# Fitting a minibinder to a PAS domain

How do you cover an oily patch of protein when charged groups sit right beside it? Burying hydrophobic side chains is generally favorable, but a charge stripped of its water needs a new partner. That is the problem posed by this site on a PAS domain-containing protein from Rhodospirillales. Every structure and binding effect below is computed rather than measured.

Target sequence: MSNPEWLADAICFVERPAIASDMIAGVERRWEALKGGRSFPSRQDIDPFLFQPWLPYISIVELKDEPFRVFYRLVGTEVARFGQEDFSYKWLSETGWEPELKAANLEIYRRLRERRVPQFGLSRIEWEGQSDRVFEWGVFPLSNDGEAVSHCLSVDDFRSIAPRQSPLG

Starting minibinder, 65 residues: MSFSPDFERLAEELIAALKEMLGPDKTESDYLFYLLNSDVPGIEEGSRTFLRENAIAFREYLRRQ

Structure prediction before any mutation:
């Protein structure tokens, strides 16, 4: 087993079996149902009533090219609260994050576009004065033309915040 | 489905506030996400609560526009 690589000491990709979050599992089931036999759901397929239990933890992100960049169209209230900034209607480049953290976050979406399947990971967060806390996340590709990944349905499970080396829950 | 004048007034207030905040490229999903789980500047809490309690009617209202 190779050691996991942490981008900017903040973001680590993991495989689906490492994800314990019921929230991420629920979002995954809804995304799969909406996708059906297609490669992706469209942005317009994302009905908030289908995701209502998890809406505070959901973001909708638009992906742009030349250069590759992302725009936060919707940010759930808990995502904004834990991020200590409501970054709705901002480019990732316009957030207050350090440049290395911006680059690491951008890599999540670049990988999503390149891999064309859901991506999962852990992110570090300073919580109650402790910097060794992590939470689980998932990102799910959306496509308006059925070919290019044009959007991302993101879920950040801030209810999963736990010590990196302790059982989650 | 018909909508009461009070419902229509509050729904139009929310739509106008979101259009001002978000610009013209809004989908039904954008409006519903904000109604269900976001603060909307310029909209009273009571008005937002009323529309949330009637979110299915609000979706139908959006679809008839």
């Amino acid at each position: 087993m190779s050691n996991p690589e942490w981008l900017a000491d903040a973001i680590c990709f993991v495989e689906r079996p490492a994800i314990a979050s019921d929230m991420i599992a629920g979002v995954e089931r809804r995304w799969e149902a909406l996708k059906g036999g297609r490669s992706f759901p469209s942005r317009q397929d994302i009905d908030p009533f289908l995701f209502q239990p998890w809406l505070p933890y959901i973001s909708i992100v638009e992906l742009k090219d030349e250069p590759f960049r992302v725009f936060y169209r919707l940010v759930g209230t808990e995502v904004a609260r834990f991020g200590q900034e409501d970054f709705s209607y901002k480019w990732l480049s316009e957030t207050g994050w350090e440049p290395e953290l911006k680059a690491a976050n951008l890599e999540i979406y670049r990988r999503l576009r390149e891999r064309r399947v859901p991506q999962f990971g852990l992110s570090r967060i300073e919580w109650e004065g402790q910097s060794d806390r992590v939470f689980e996340w998932g990102v799910f590709p959306l496509s308006n033309d059925g070919e290019a990944v044009s959007h991302c349905l993101s879920v950040d499970d801030f209810r999963s915040i736990a010590p990196r080396q302790s059982p989650l829950g | 489905m018909s909508f009461s004048p009070d419902f229509e007034r509050l729904a139009e207030e929310l739509i106008a506030a979101l259009k001002e905040m978000l610009g013209p490229d809004k989908t039904e999903s954008d409006y519903l996400f904000y109604l269900l789980n976001s603060d909307v500047p310029g909209i009273e809490e009571g008005s937002r609560t009323f529309l949330r309690e009637n979110a299915i009617a609000f979706r139908e209202y959006l679809r008839r526009q």

At the start, the binder's second helix lies against target P48, F49, L55 and L74, while its third helix also meets F49. Binder D30 forms salt bridges with target R43 and R73. Each trial mutates the current lead, meaning the best binder so far, and is compared with it.

## The faces of helices 2 and 3

Trial 1. Should we expect L to S at position 32 and F to V at position 33 to leave binding intact, or change it?

Prediction: They change it for the worse. In helix 2, L32 rests against target P48 and F49, and F33 against target L55 and L74. The variant cannot be placed reliably on the target. Both replacements offer less hydrophobic surface, and either could be responsible.

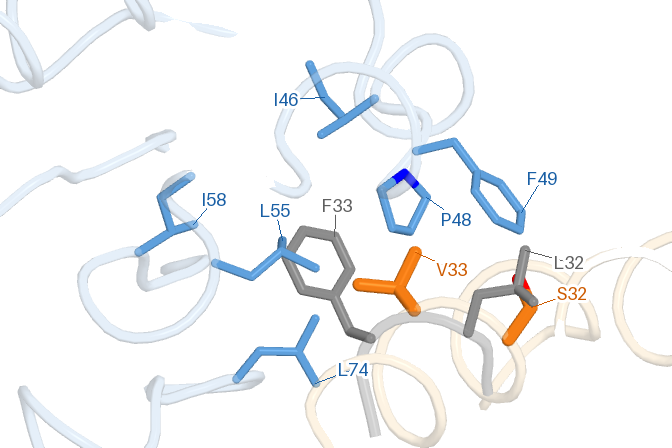
F to V at position 33 and L to S at position 32, overlaid on the earlier pose, with old side chains gray, new ones orange and target residues including F49 and L55 blue. Only one of the repeated predictions is pictured each time, with dashes for its possible hydrogen bonds; the description keeps to bonds found in a majority of the models.

Trial 2. Do E to I at position 13, Y to F at position 34 and A to P at position 55 leave predicted affinity intact?

Prediction: No, affinity drops. E13 in helix 1 has no consistent target partner, while binder Y34 touches target L74 and hydrogen-bonds to S88. Binder A55 meets target F49. No dependable pose emerges. Losing the tyrosine hydroxyl may matter, as may putting proline into helix 3.

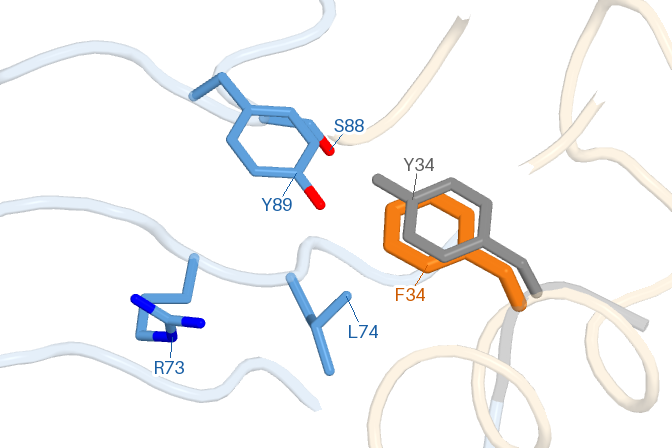
Y to F at position 34, with target R73, L74, S88 and Y89.

Trial 3. How would N to E at position 37 and I to E at position 56 change engagement with the target?

Prediction: They weaken it. Binder N37 sits against target L55 and P56, and binder I56 against target F49. The new geometry is uncertain, but placing charges against these nonpolar surfaces is plausibly costly.

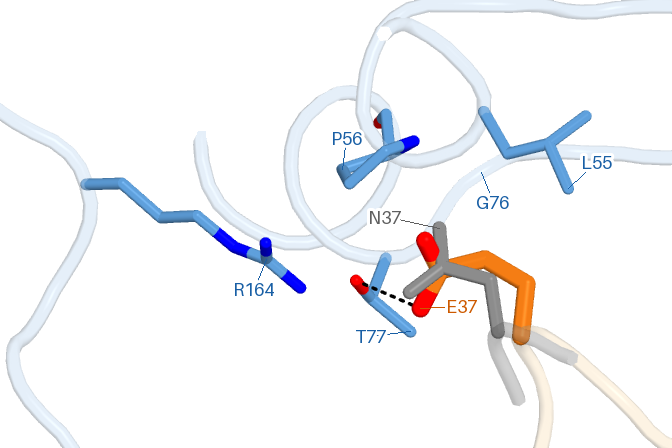
N to E at position 37, with target L55, P56 and T77.

Trial 4. How does a variant with F to Y at position 33, L to A at position 36 and R to L at position 59 compare with the current lead?

Prediction: Its affinity falls short. Binder F33 and L36 together cover target F49, L55 and L74, while binder R59 touches F49 and pairs with target D47. The added hydroxyl, reduced bulk and missing charge are all suspects, with no trustworthy pose to separate them.

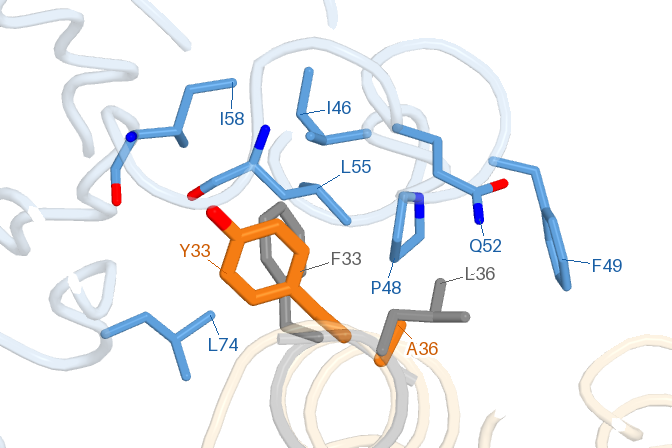
F to Y at position 33 and L to A at position 36, overlaid on the earlier pose near target F49, L55 and L74.

Trial 5. Does S to T at position 47 bring stronger predicted binding?

Prediction: No, binding roughly matches the current lead. Neither side chain at this helix 3 position keeps a target contact, which may explain the tolerance. Binder L32 loses its contact with target P48 at little apparent cost. The mutation is not kept.

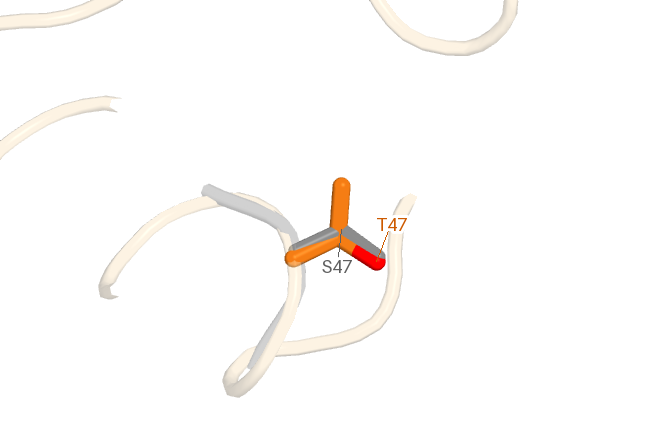
S to T at position 47, with no target residue close enough to draw.

## Along helix 2 and its neighbors

Trial 6. Is S to E at position 29 harmful or helpful to the complex?

Prediction: Harmful. Early in helix 2, S29 hydrogen-bonds to target R43 and nestles against P48. Glutamate might seem a natural partner for arginine, yet the variant has no reliable placement. The longer, charged side chain may not fit where serine does.

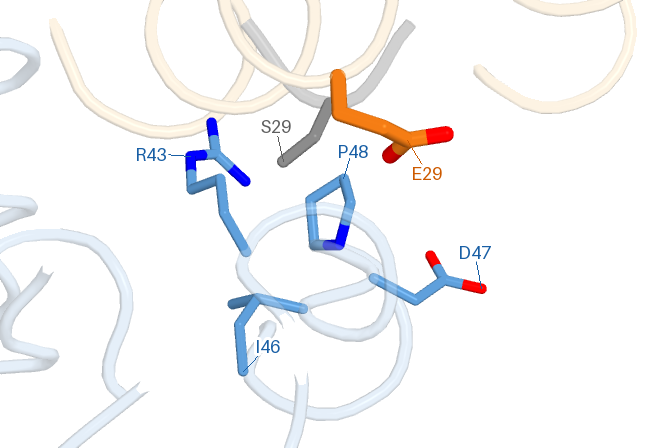
S to E at position 29, with target R43, I46, D47 and P48.

Trial 7. Should we expect L to G at position 32 and A to L at position 55 to preserve binding, or change it?

Prediction: They change it for the worse. Both original residues touch target F49, and binder L32 also reaches P48. The new contacts are unresolved. Glycine removes packing surface and can loosen a helix, while leucine may crowd the space alanine occupies.

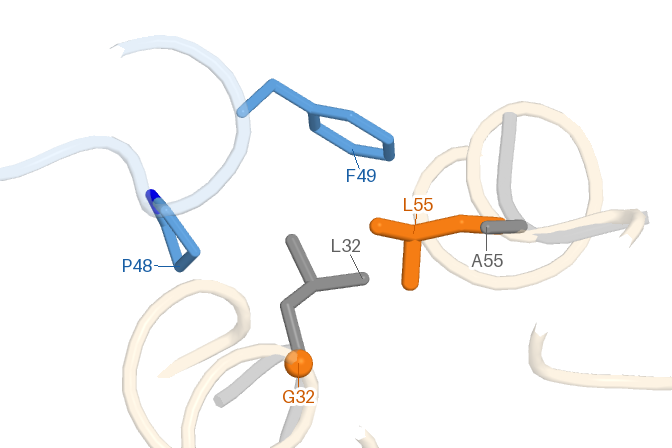
L to G at position 32 and A to L at position 55, overlaid on the earlier pose near target P48 and F49.

Trial 8. Does N to A at position 37 leave predicted affinity intact?

Prediction: No, affinity actually increases. Alanine keeps the contact with target L55, gives up P56 and gains a backbone-to-backbone hydrogen bond with T77. Binder Y34 also gains a hydrogen bond to the backbone of target R73. A smaller side chain probably lets the main chains approach. This variant becomes the current lead.

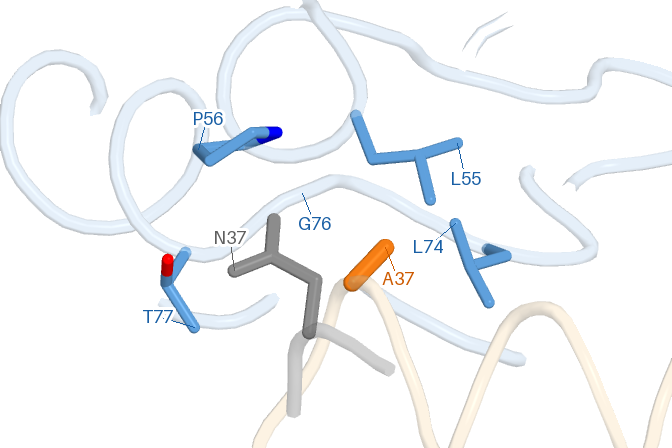
N to A at position 37, with target L55, P56 and T77.

## The loops and adjoining helices

Trial 9. How would S to E at position 38 and R to K at position 52 change engagement?

Prediction: They weaken it greatly. Binder loop residue S38 grazes target V75, T77 and S88, and R52 in helix 3 just reaches target G169. The variant's position is uncertain, and such light contacts do not explain so large a loss.

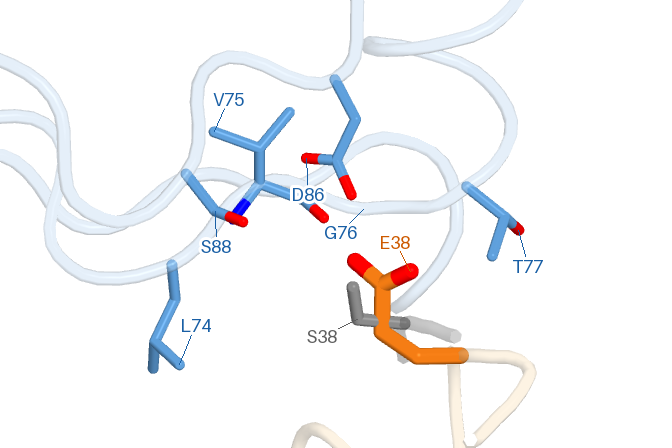
S to E at position 38, with target V75, T77, D86 and S88.

Trial 10. How does a variant with D to Q at position 25 and R to L at position 52 compare with the current lead?

Prediction: It falls short in affinity. Binder loop residue D25 forms a salt bridge with target R73, despite the like charge of target E62 nearby, while binder R52 only brushes the target. No clear pose results. Neutralizing position 25 may sacrifice more attraction than it relieves repulsion, though neither mutation is tested alone.

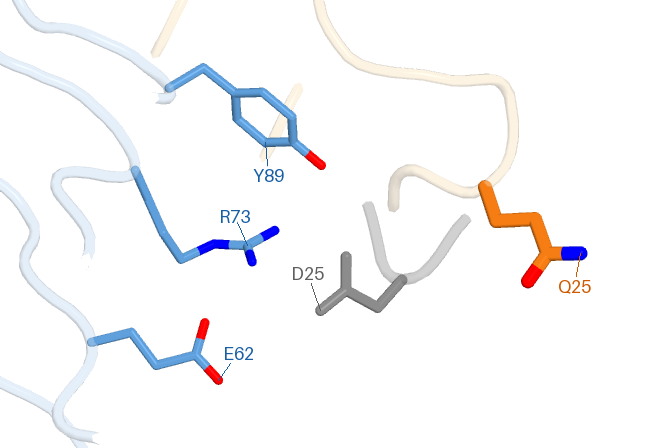
D to Q at position 25, overlaid on the earlier pose near target E62, R73 and Y89.

Trial 11. Do L to Y at position 22, L to P at position 36 and R to P at position 52 bring stronger predicted binding?

Prediction: No, binding weakens sharply. Binder L22 leans on target Y89, and binder L36 covers target P48, F49 and L55, while binder R52 is peripheral. The variant cannot be placed with confidence. Proline lacks the backbone hydrogen that helices rely on, so disruption of helices 2 and 3 is a likely contributor.

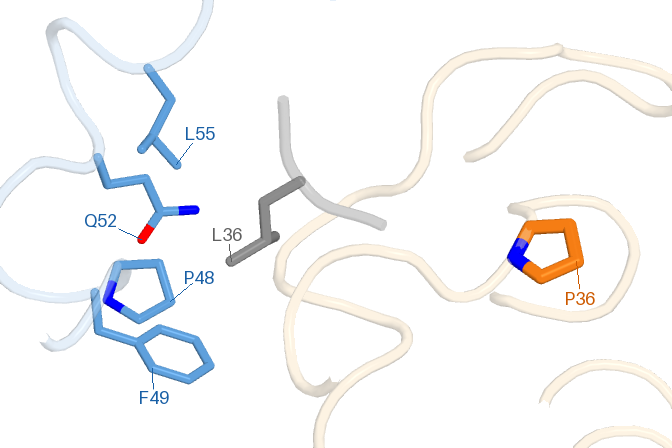
L to P at position 36, overlaid on the earlier pose near target P48, F49 and L55.

Trial 12. Are L to A at position 10, K to G at position 26 and D to N at position 39 harmful or helpful?

Prediction: Very helpful. Position 10 in helix 1 still has no steady target contact, and loop position 26 still skims target R73. Binder N39 now brushes target D86 as well as T77, and binder S38 gains a hydrogen bond to target S88. Removing like charges near R73 and D86 may ease repulsion, but no single mutation can take the credit. All three carry forward.

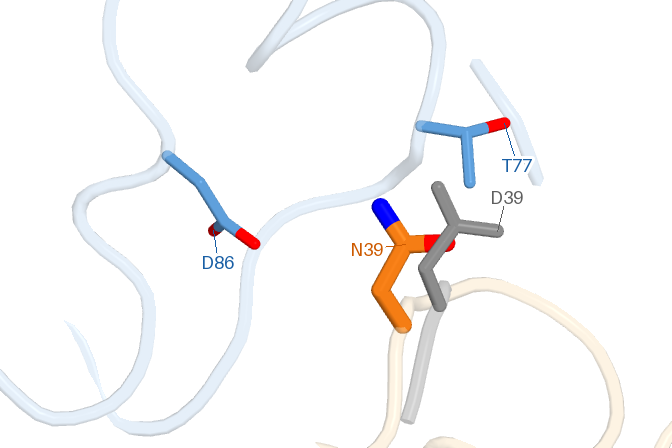
D to N at position 39, with target T77 and D86.

## Across the three helices

Trial 13. Should we expect A to N at position 37 to leave binding intact, or change it?

Prediction: It changes it for the worse. Asparagine touches target L55 and P56 and hydrogen-bonds to T77 and the L55 backbone. However, the main-chain pairing with T77 disappears, as does the bond from binder S38 to target S88. Backbone fit seems to matter more than the added contacts.

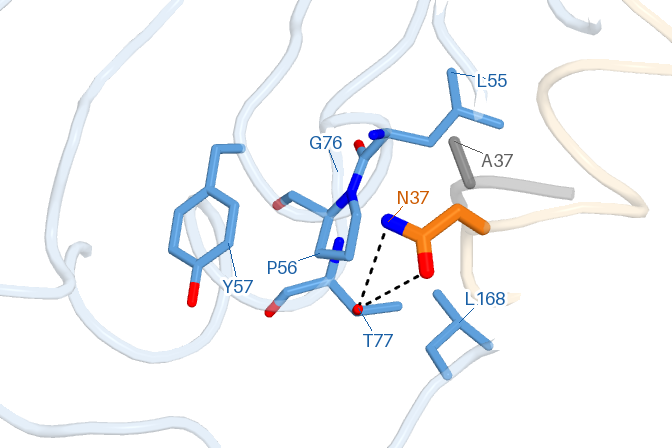
A to N at position 37, with target L55, P56 and T77.

Trial 14. Do L to F at position 22, G to Y at position 26 and F to V at position 33 leave predicted affinity intact?

Prediction: No, affinity drops steeply. Binder L22 meets target Y89, binder G26 grazes target R73, and binder F33 sits among target I46, P48, L55, I60 and L74. No convincing pose remains. Valine probably underfills that pocket, although added bulk at the other positions may also hurt.

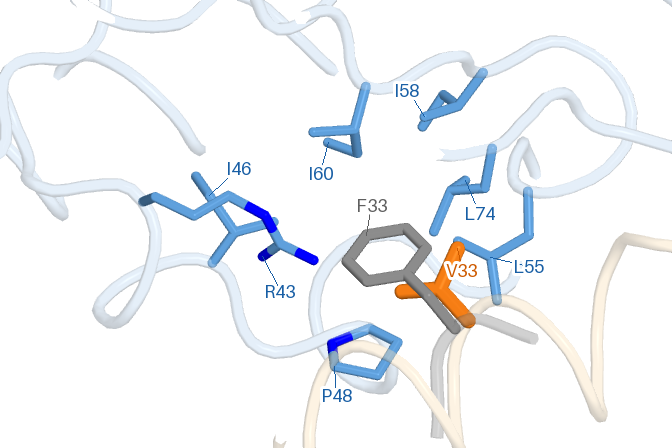
F to V at position 33, with target I46, P48, L55, I60 and L74.

Trial 15. How would R to A at position 59 change engagement?

Prediction: It weakens engagement. Both side chains touch target F49 from helix 3, but with alanine, binder L32 loses F49 and binder S38 loses its bond to target S88. A new backbone hydrogen bond between binder L22 and target Y89 apparently does not compensate. Arginine's long side chain may steady the surrounding packing.

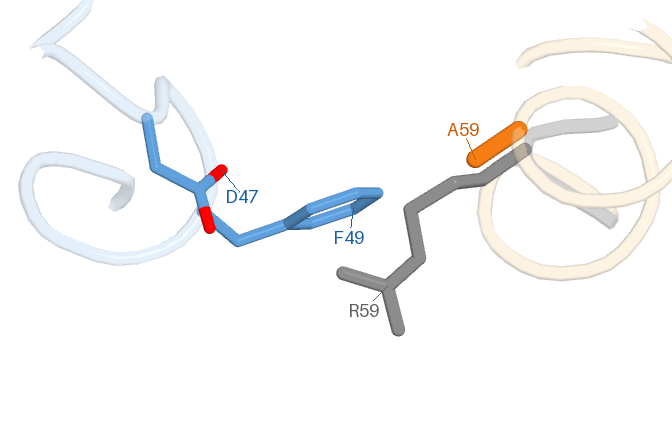
R to A at position 59, with target D47 and F49.

Trial 16. How does a variant with L to M at position 14 and M to A at position 21 compare with the current lead?

Prediction: It far outperforms it in affinity. In helix 1, position 14 has no lasting target contact either way. Binder M21 packs against target Y89 and makes a backbone hydrogen bond to it, whereas alanine only grazes S88 and Y89.

Binder L22 trades its Y89 packing for a backbone hydrogen bond to target R73, and binder D25 regains its R73 salt bridge. Meanwhile, binder S29 and Y34 lose bonds to the target backbone, and binder D30 approaches the like charge of target E62. A better fit around R73 may outweigh these costs. Both mutations are kept, their separate effects unknown.

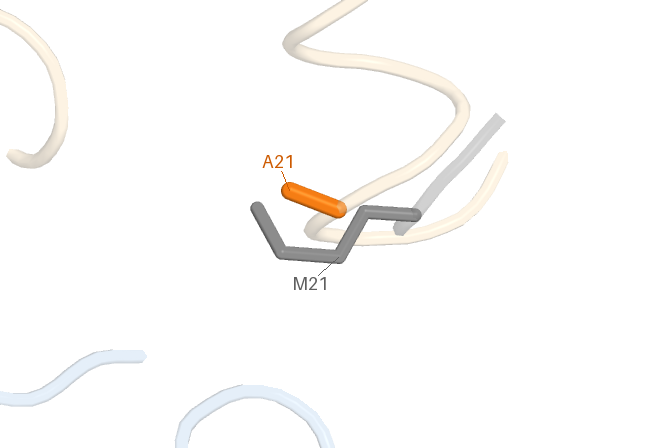
M to A at position 21, with the old binder overlaid on the new pose and no target residue close enough to draw.

Trial 17. Does A to N at position 37 bring stronger predicted binding in this background?

Prediction: No, binding weakens greatly. Asparagine rests on target L55 and P56 but loses the backbone bond to T77, and binder D25 and D30 lose contacts with target R73. Binder S29 and L36 regain contacts with target I46 and L55, respectively. The larger side chain appears to shift the interface well beyond its own position.

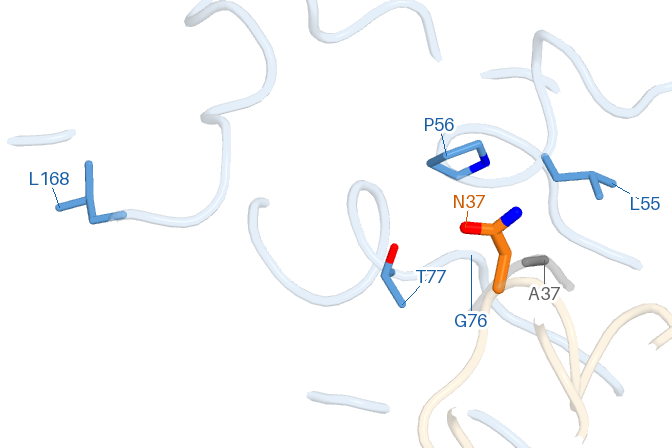
A to N at position 37, with target L55, P56, G76 and T77.

## The whole interface

The best design comes from trial 16 and is predicted to bind far better than the start. It carries A10, M14, A21, G26, A37 and N39.

Final sequence: MSFSPDFERAAEEMIAALKEALGPDGTESDYLFYLLASNVPGIEEGSRTFLRENAIAFREYLRRQ

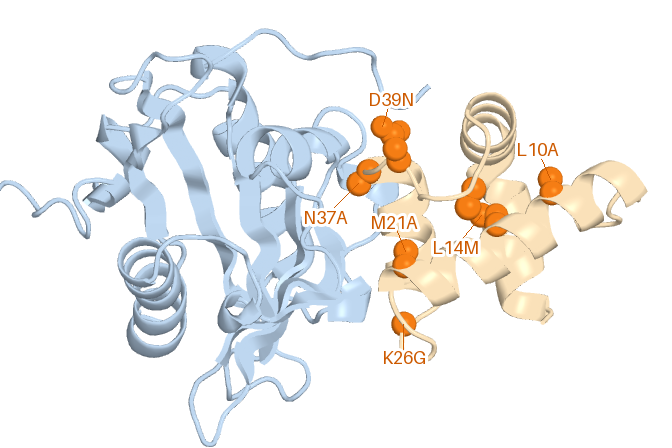
The final complex, with the target pale blue, the binder pale orange and side chains that differ from the start as orange spheres.

The predictions favor a hydrophobic center on helix 2: phenylalanine at binder position 33 for the pocket around target L55 and L74, and leucines at 32 and 36 over target P48 and F49. From helix 3, A55, I56 and the long R59 also cover F49, with R59 reaching target D47. Much of this support comes from combined mutations, so individual requirements remain tentative.

At the edges, they favor small binder residues, serine at 29 and alanine at 37, the latter with its backbone paired to target T77. Binder aspartates at 25 and 30 answer target R73, with D30 also meeting R43. They argue against helix prolines, shrinking the hydrophobic center, glutamate at snug or nonpolar contacts and, less certainly, like charges near target R73 and D86.